User: The target is a thioesterase domain-containing protein, possibly just one domain of it. What site does this 67-residue minibinder face?

Target sequence: MSDIASDAPETLTDEAILARFRASKRQPTGSQTLGFELLAVRQADREVEVGFAARADLLCNPMGQIQGGYVCAMLDECMSVAGMITSGMTHVVPTLEMKTSFLRPAMPGPLRGVGRVVKWGRTICFMEGELYDAEGRLLAKSTGTAIPTPFANFKKA

Starting binder sequence: NPNLAFIKLSREELREAEKNGGIDLVMFALFYLAADPSVSPEDRARAQELYDIVSDPDAFEEYVAQQ

This is the structural model for those sequences.
């Protein structure tokens, strides 16, 4: 799984993963709510870029800013997708804990997130997330931990 | 390969997965199986067929309604 030293037929390329996400007409309802779109995959860096088309009529607080809980959800999704892709698309990474620093108000519209796996441990995965506005300003950042869980475990549950 | 169970899901099981929110996980597992060269060509082809169905809600609805 973590052996990505070759482009052997046993591993998906960054382009193949991105193409599959873009071709799918289905996505989780949470991702749909956030306006999720996978923008880039960089498996060598354990990193992804994600777009969020954040709807003003869905995600905002009374001041017209994206509610902080949704900012956390965006960051959680960035980190989780990075984790799933780092696993070679064999594991989900249920979050154990995340901490978010809110650095600027997040306004509705197009946002860009970055998710990264910092350490893929045997039991615990450590991740980071960053959220940017259209001008490239850092809006929020998170750290998180998760327990990588094989897809097969959920077939039995 | 324990993920091979995902290509054997019945239409009823797929409908239940969509109802309970597990259909996206099924889709991700099929995506992996279809690209895994350690999986037989026959099983990879079946995984790809199911992935194409599950990843498209209209195709999925038609598929699970047939029987």
């Amino acid at each position: 799984m973590s052996d990505i030293a070759s482009d052997a037929p046993e591993t998906l390329t960054d382009e193949a993963i991105l193409a599959r996400f873009r071709a799918s007409k289905r996505q989780p309802t949470g991702s749909q709510t956030l306006g999720f779109e996978l923008l880039a995959v960089r498996q060598a860096d354990r990193e992804v870029e994600v777009g969020f088309a954040a709807r003003a009529d869905l995600l905002c607080n009374p001041m017209g800013q994206i509610q902080g809980g949704y900012v956390c959800a965006m960051l959680d999704e960035c980190m989780s997708v990075a984790g799933m892709i780092t696993s070679g698309m064999t594991h989900v990474v249920p979050t154990l804990e995340m901490k978010t620093s809110f650095l600027r108000p997040a306004m509705p519209g197009p946002l860009r997130g970055v998710g990264r796996v910092v350490k893929w441990g045997r039991t615990i995965c450590f991740m980071e997330g960053e959220l940017y506005d259209a001008e490239g300003r850092l809006l929020a950042k998170s750290t998180g931990t998760a327990i990588p869980t094989p897809f097969a475990n959920f077939k039995k549950a | 390969n324990p993920n091979l169970a995902f290509i054997k899901l019945s239409r009823e099981e797929l409908r239940e997965a969509e109802k309970n929110g597990g259909i996206d996980l099924v889709m991700f597992a099929l995506f992996y199986l279809a690209a895994d060269p350690s999986v037989s060509p026959e099983d990879r082809a079946r995984a790809q067929e199911l992935y194409d169905i599950v990843s498209d809600p209209d195709a999925f609805e038609e598929y699970v309604a047939q029987q």

Expert: The site combines nonpolar target residues, including L12, I17, M84, M89 and F151, with positively charged R20, K25, R26 and K155. The binder's helix 3 lies across the nonpolar surface, helix 1 sits by the target's C-terminal end, and helices 2, 4 and 5 meet the stretch from target R20 to R26. All structures and binding outcomes here come from computation rather than experiment. Each design alters the best one so far, called the parent sequence.

User: What does P57A do to the binder?

Expert: It makes the design less likely to bind, by the model. Binder P57, in helix 5, rests against target K25 and R26, and with alanine there is no reliable placement of the binder. Proline restricts the backbone, so it may hold this segment in shape against the target loop. P57 stays.

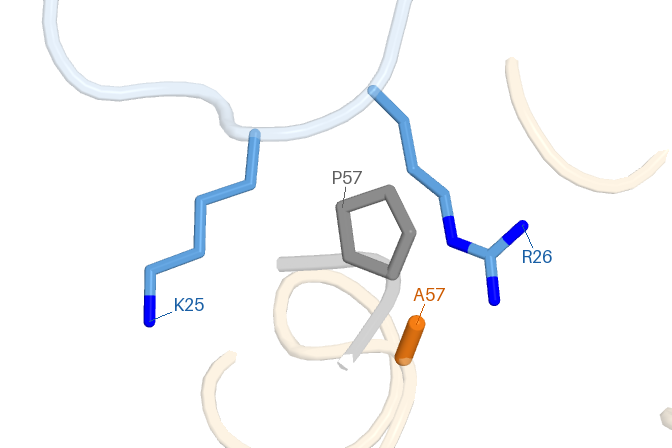
P57A beside target K25 and R26, with the old side chain in gray, the new one in orange and target residues in blue. Here and below, any dashes link polar atoms that lie close in one sampled model; the text counts only contacts that most of the models share.

User: What about F6K?

Expert: The predicted effect is strongly negative. Binder F6, in helix 1, lies against target F151, A152 and K155, whereas the lysine design has no dependable bound structure. The substitution probably removes useful aromatic packing while putting a positive charge near target K155. F6 is kept.

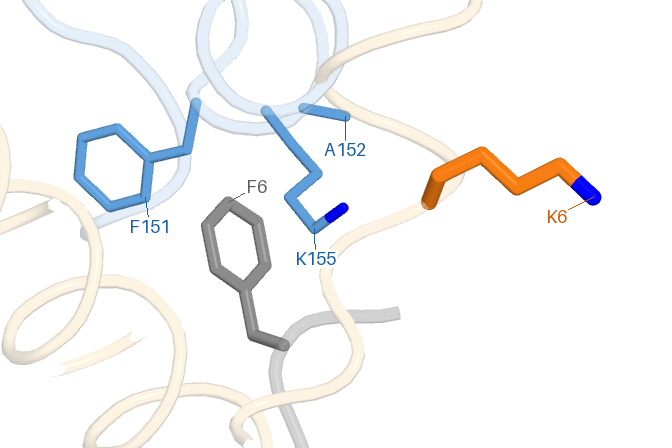
F6K laid onto the parent's pose, with target F151, A152 and K155.

User: How does F31E fare?

Expert: By the model, this design is far less likely to bind. Binder F31, in helix 3, nestles among target L12, I17, R20 and M89. With glutamate, the binder's position becomes uncertain. Burying a carboxylate in this largely nonpolar patch plausibly costs more than attraction to target R20 could repay, and phenylalanine remains.

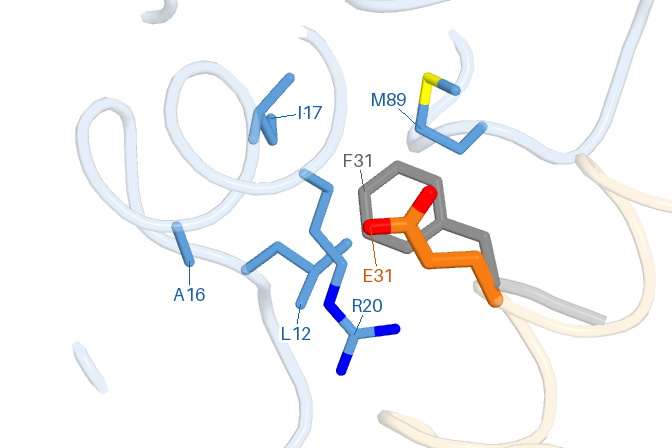
F31E overlaid on the parent's pose, with target L12, A16, I17, R20 and M89.

User: And Y51E?

Expert: The predicted effect is about neutral. Binder Y51, in helix 4, packs against target R20 and hydrogen bonds to its backbone. Glutamate keeps the packing and trades that bond for a salt bridge. Elsewhere, binder Y32 loses contact with target M89, and binder Q48 loses its hydrogen bond to target R20. The gain and losses may cancel, and the parent sequence is unchanged.

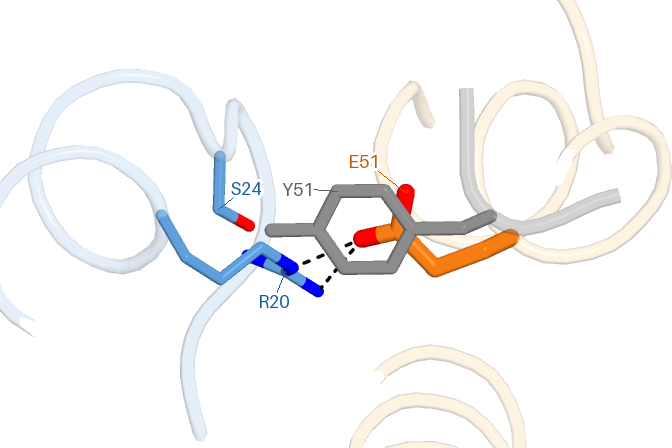
Y51E with target R20 and S24.

User: What happens with E18A?

Expert: Binding becomes less likely in the model. Binder E18, in helix 2, forms a salt bridge with target R26. Alanine cannot supply that pairing, and the design has no clear docking position. This suggests that a negative charge here helps secure the arginine. E18 is retained.

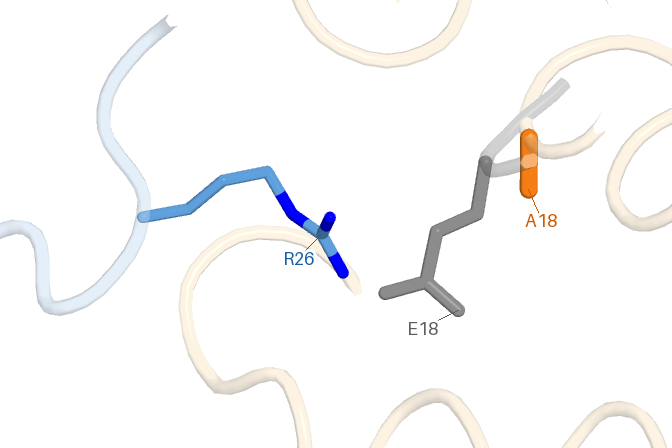
E18A with target R26.

User: What does N3M do?

Expert: Its predicted effect is positive. Binder N3, in helix 1, only grazes target F151 and A152, while methionine packs against F151. Binder F28 also gains contact with target F21, and the backbone of binder A35 hydrogen bonds to target T11. A longer, flexible, nonpolar side chain seems to suit this surface and may help seat helix 3. N3M joins the parent sequence.

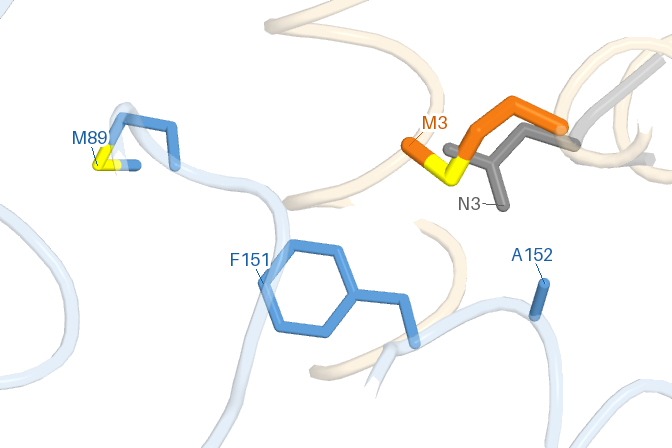
N3M with target M89, F151 and A152.

User: How about F31W?

Expert: The model makes it less likely to bind than the parent sequence. Tryptophan touches the same target residues as binder F31: L12, I17, R20 and M89. The contacts therefore do not explain the drop, though the larger ring may fit less comfortably. F31 stays.

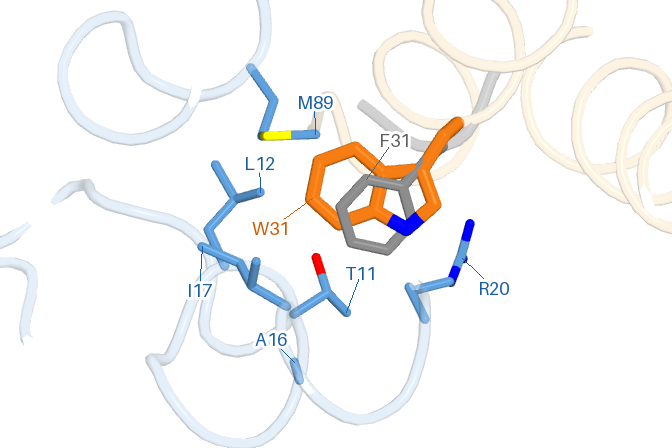
F31W with target T11, L12, A16, I17, R20 and M89.

User: What comes of M3L?

Expert: A large negative effect is predicted. Binder M3 lies against target F151, but the leucine design cannot be placed with confidence. Since both side chains are nonpolar, methionine's advantage over leucine and asparagine may depend on its reach and unbranched shape. Methionine is kept.

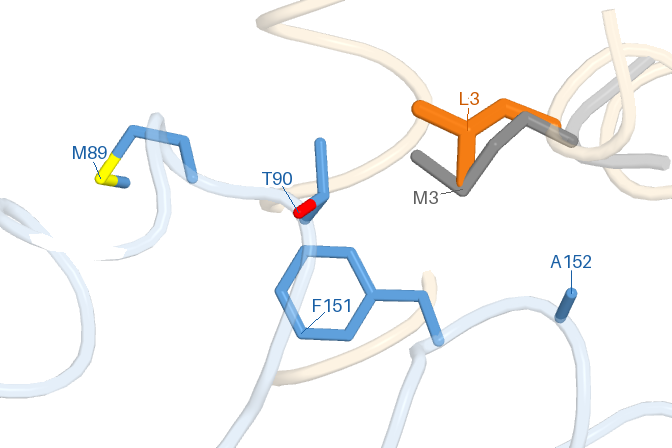
M3L with target M89, T90, F151 and A152.

User: And Y32H?

Expert: This design is much less likely to bind, by the model. Binder Y32, in helix 3, contacts target P9, M89 and T90 in the parent sequence. With histidine, the bound arrangement is unresolved. Its smaller ring may be unable to span these target loops. The substitution is dropped.

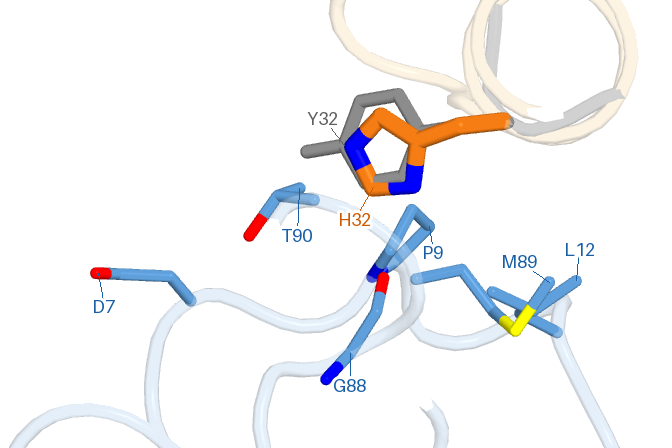
Y32H laid onto the parent's pose, with target D7, P9, L12, G88, M89 and T90.

User: What is the effect of L25Y?

Expert: It is strongly negative in the prediction. Binder L25, in helix 3, fits against target F151 and F154, and tyrosine yields no trustworthy complex. A bulky ring with a polar hydroxyl may crowd a space that suits a compact aliphatic group. L25 remains.

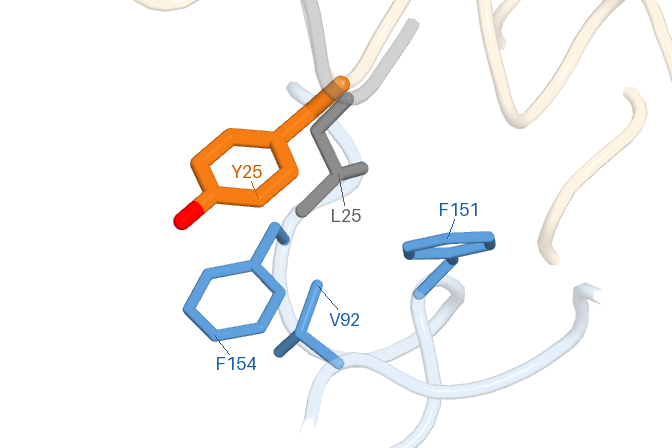
L25Y with target V92, F151 and F154.

User: How does V54L do?

Expert: The model rates binding as far less likely. Binder V54, in helix 4, hydrogen bonds through its backbone to target R26. Leucine has the same backbone groups, yet its design lacks a reliable pose, so that contact alone does not explain the result. The longer side chain might shift local packing. Valine is retained.

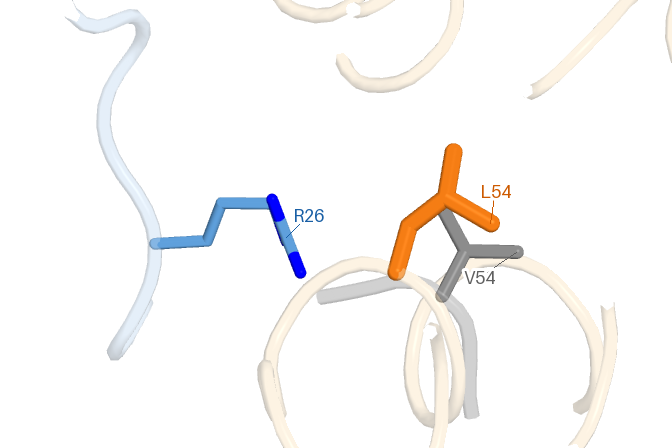
V54L with target R26.

User: What about Q48M?

Expert: The predicted effect is negative and large. Binder Q48, in helix 4, hydrogen bonds to target R20. Methionine lacks the amide for this, and the binder's placement becomes doubtful. However, the Y51E design loses the same bond with little net change, so its loss may be only part of the cause. Q48 stays.

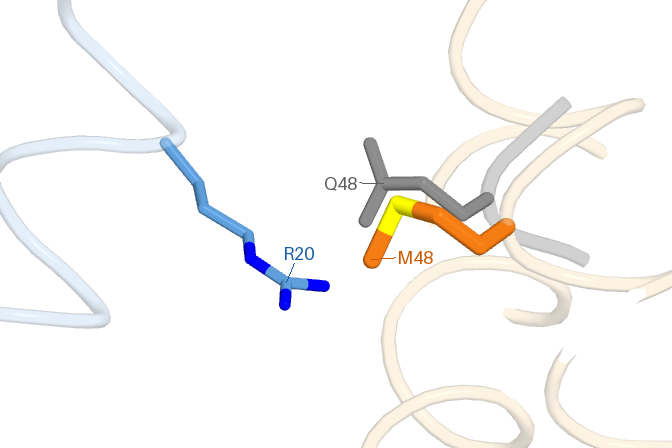
Q48M with target R20.

User: What does D52E change?

Expert: The design is about as likely to bind as the parent sequence, by the model. Neither aspartate nor glutamate at this helix 4 position makes a lasting contact with the target. The charge is also preserved, so the interface presumably sees little difference. The substitution is not carried forward.

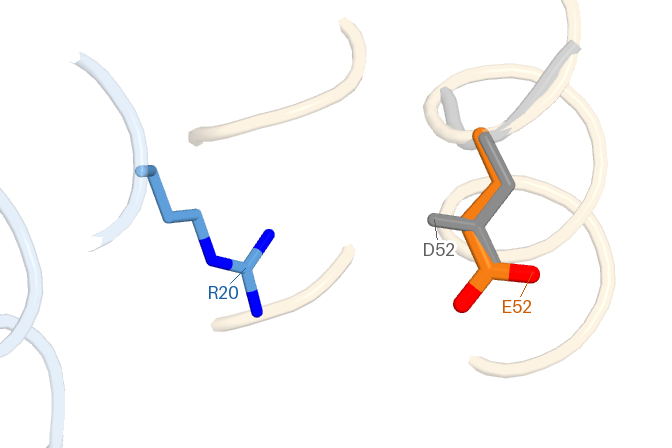
D52E with target R20.

User: And I23Y?

Expert: Binding is much less likely, according to the model. Binder I23, in helix 3, leans on target R26, while the tyrosine design has no well-defined position. Binder E18, M27 and V54 also meet that arginine, so there may be little room for a large ring. Isoleucine is kept.

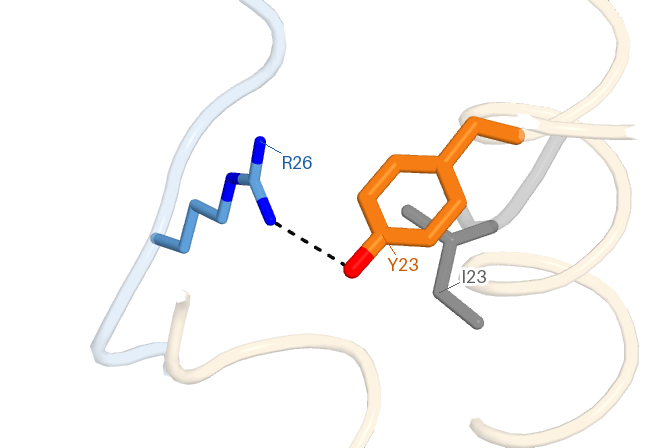
I23Y with target R26.

User: How does Y32R fare?

Expert: The predicted effect is strongly positive. Arginine preserves the packing of binder Y32 against target P9, M89 and T90 and adds a hydrogen bond to the backbone of target G88. Its long chain can lie along the surface while its tip donates to a carbonyl, a reach that histidine probably lacks.

Elsewhere, binder L9, D24 and F28 gain contacts with target K155, Q27 and M89, respectively, although binder S55 loses its backbone hydrogen bond with target R26. Y32R joins N3M in the parent sequence.

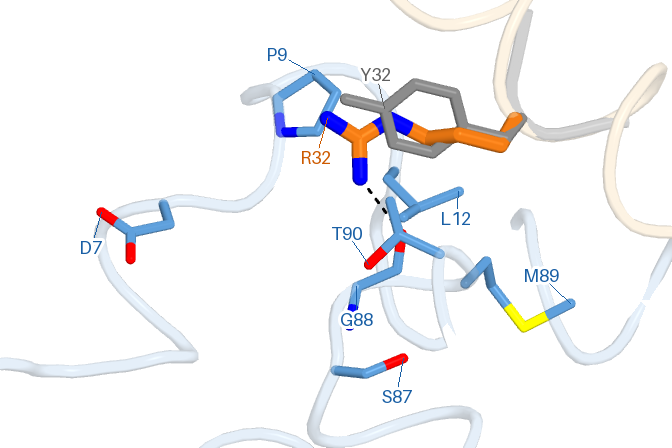
Y32R with target D7, P9, L12, S87, G88, M89 and T90.

User: What happens with Y51D?

Expert: This design is more likely to bind, by the model. In the current parent sequence, binder Y51 simply packs against target R20, whereas aspartate forms a salt bridge with it. Binder M27 also gains contact with R20, and binder S55 recovers its backbone bond with target R26.

Y51E forms a salt bridge too, without a net gain, so charge alone is not the explanation. The shorter aspartate may allow a better fit, but the comparison is imperfect because N3M and Y32R are now present. Y51D is carried forward.

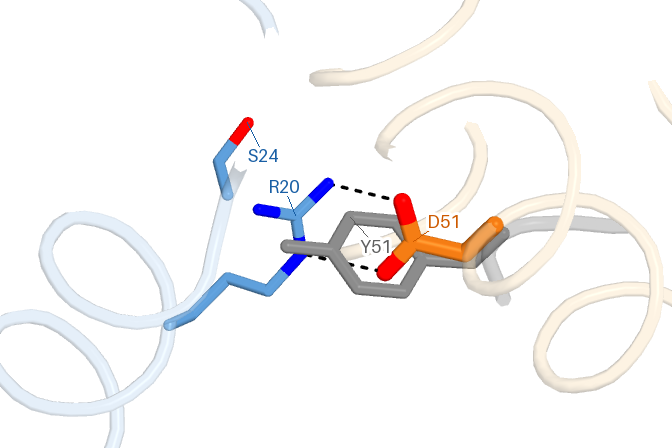
Y51D with target R20 and S24.

User: What about P2F?

Expert: The model predicts a strongly negative effect. Binder P2, at the start of helix 1, touches target A152, and with phenylalanine no convincing bound structure emerges. The large ring may not fit there, or proline may be helping to start the helix. P2 remains.

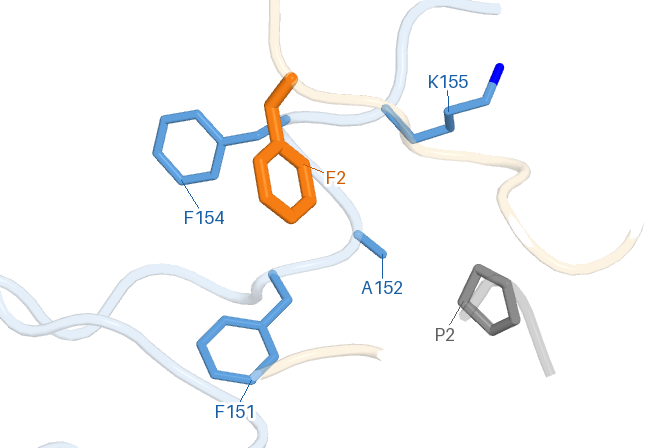
P2F overlaid on the parent's pose, with target F151, A152, F154 and K155.

User: And F28Y?

Expert: It leaves the design far less likely to bind, by the model. Binder F28, in helix 3, sits among target F21, M84, M89 and F151. Tyrosine adds only a hydroxyl, yet the binder can no longer be placed reliably. This nonpolar pocket probably lacks the space or a hydrogen bond partner for that group. F28 stays.

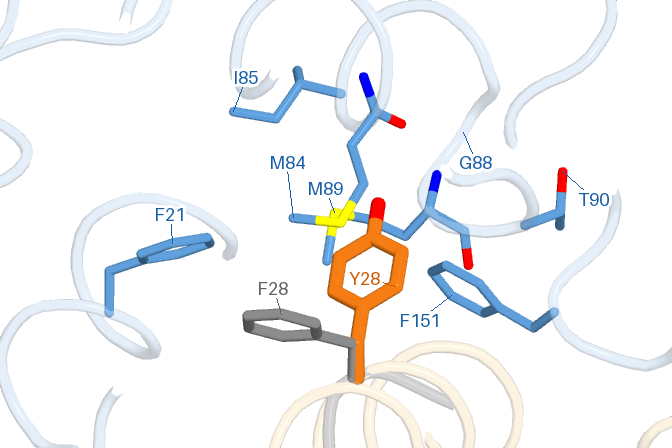
F28Y laid onto the parent's pose, with target F21, M84, I85, G88, M89, T90 and F151.

User: Which design is best overall?

Expert: The one carrying N3M, Y32R and Y51D. By the model, it is far more likely to bind than the starting design, and its interface is predicted with confidence.

Final binder sequence: NPMLAFIKLSREELREAEKNGGIDLVMFALFRLAADPSVSPEDRARAQELDDIVSDPDAFEEYVAQQ

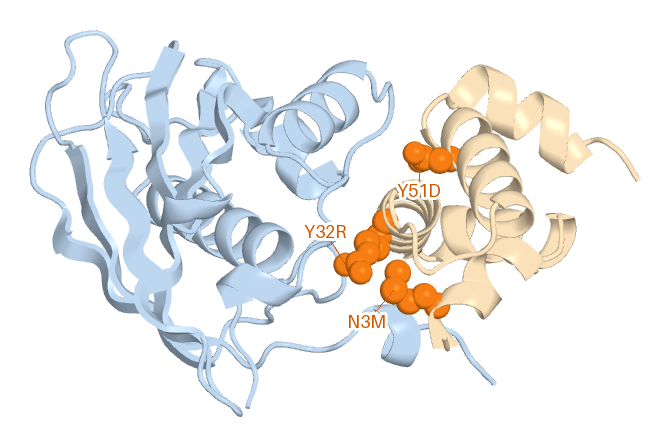
The whole final complex, with the target in pale blue, the binder in pale orange and the side chains changed by N3M, Y32R and Y51D as orange spheres.

User: What does this target want from a binder?

Expert: The predictions favor a closely fitted nonpolar core on helix 3: binder L25 against target F151 and F154, binder F28 in the pocket by target F21 and M84, and binder F31 by target L12 and I17. On helix 1, they favor proline at 2, an aromatic ring at 6 and flexible methionine at 3, which in the final complex rests on target T90 rather than F151.

Around that core, they favor polar groups with the right reach: binder R32 to the backbone of target G88, binder D51 to target R20, and binder E18 to target R26. Binder V54 and S55 hold the loop at target K25 and R26 through backbone hydrogen bonds, with binder I23 and P57 packing alongside.

The predictions disfavor lysine at binder position 6, glutamate at 31, a hydroxyl on the ring at 28, and the bulkier replacements at 2, 23, 25, 31 and 54. They also argue against leucine at 3, histidine at 32, methionine at 48, and trimming E18 or P57 to alanine.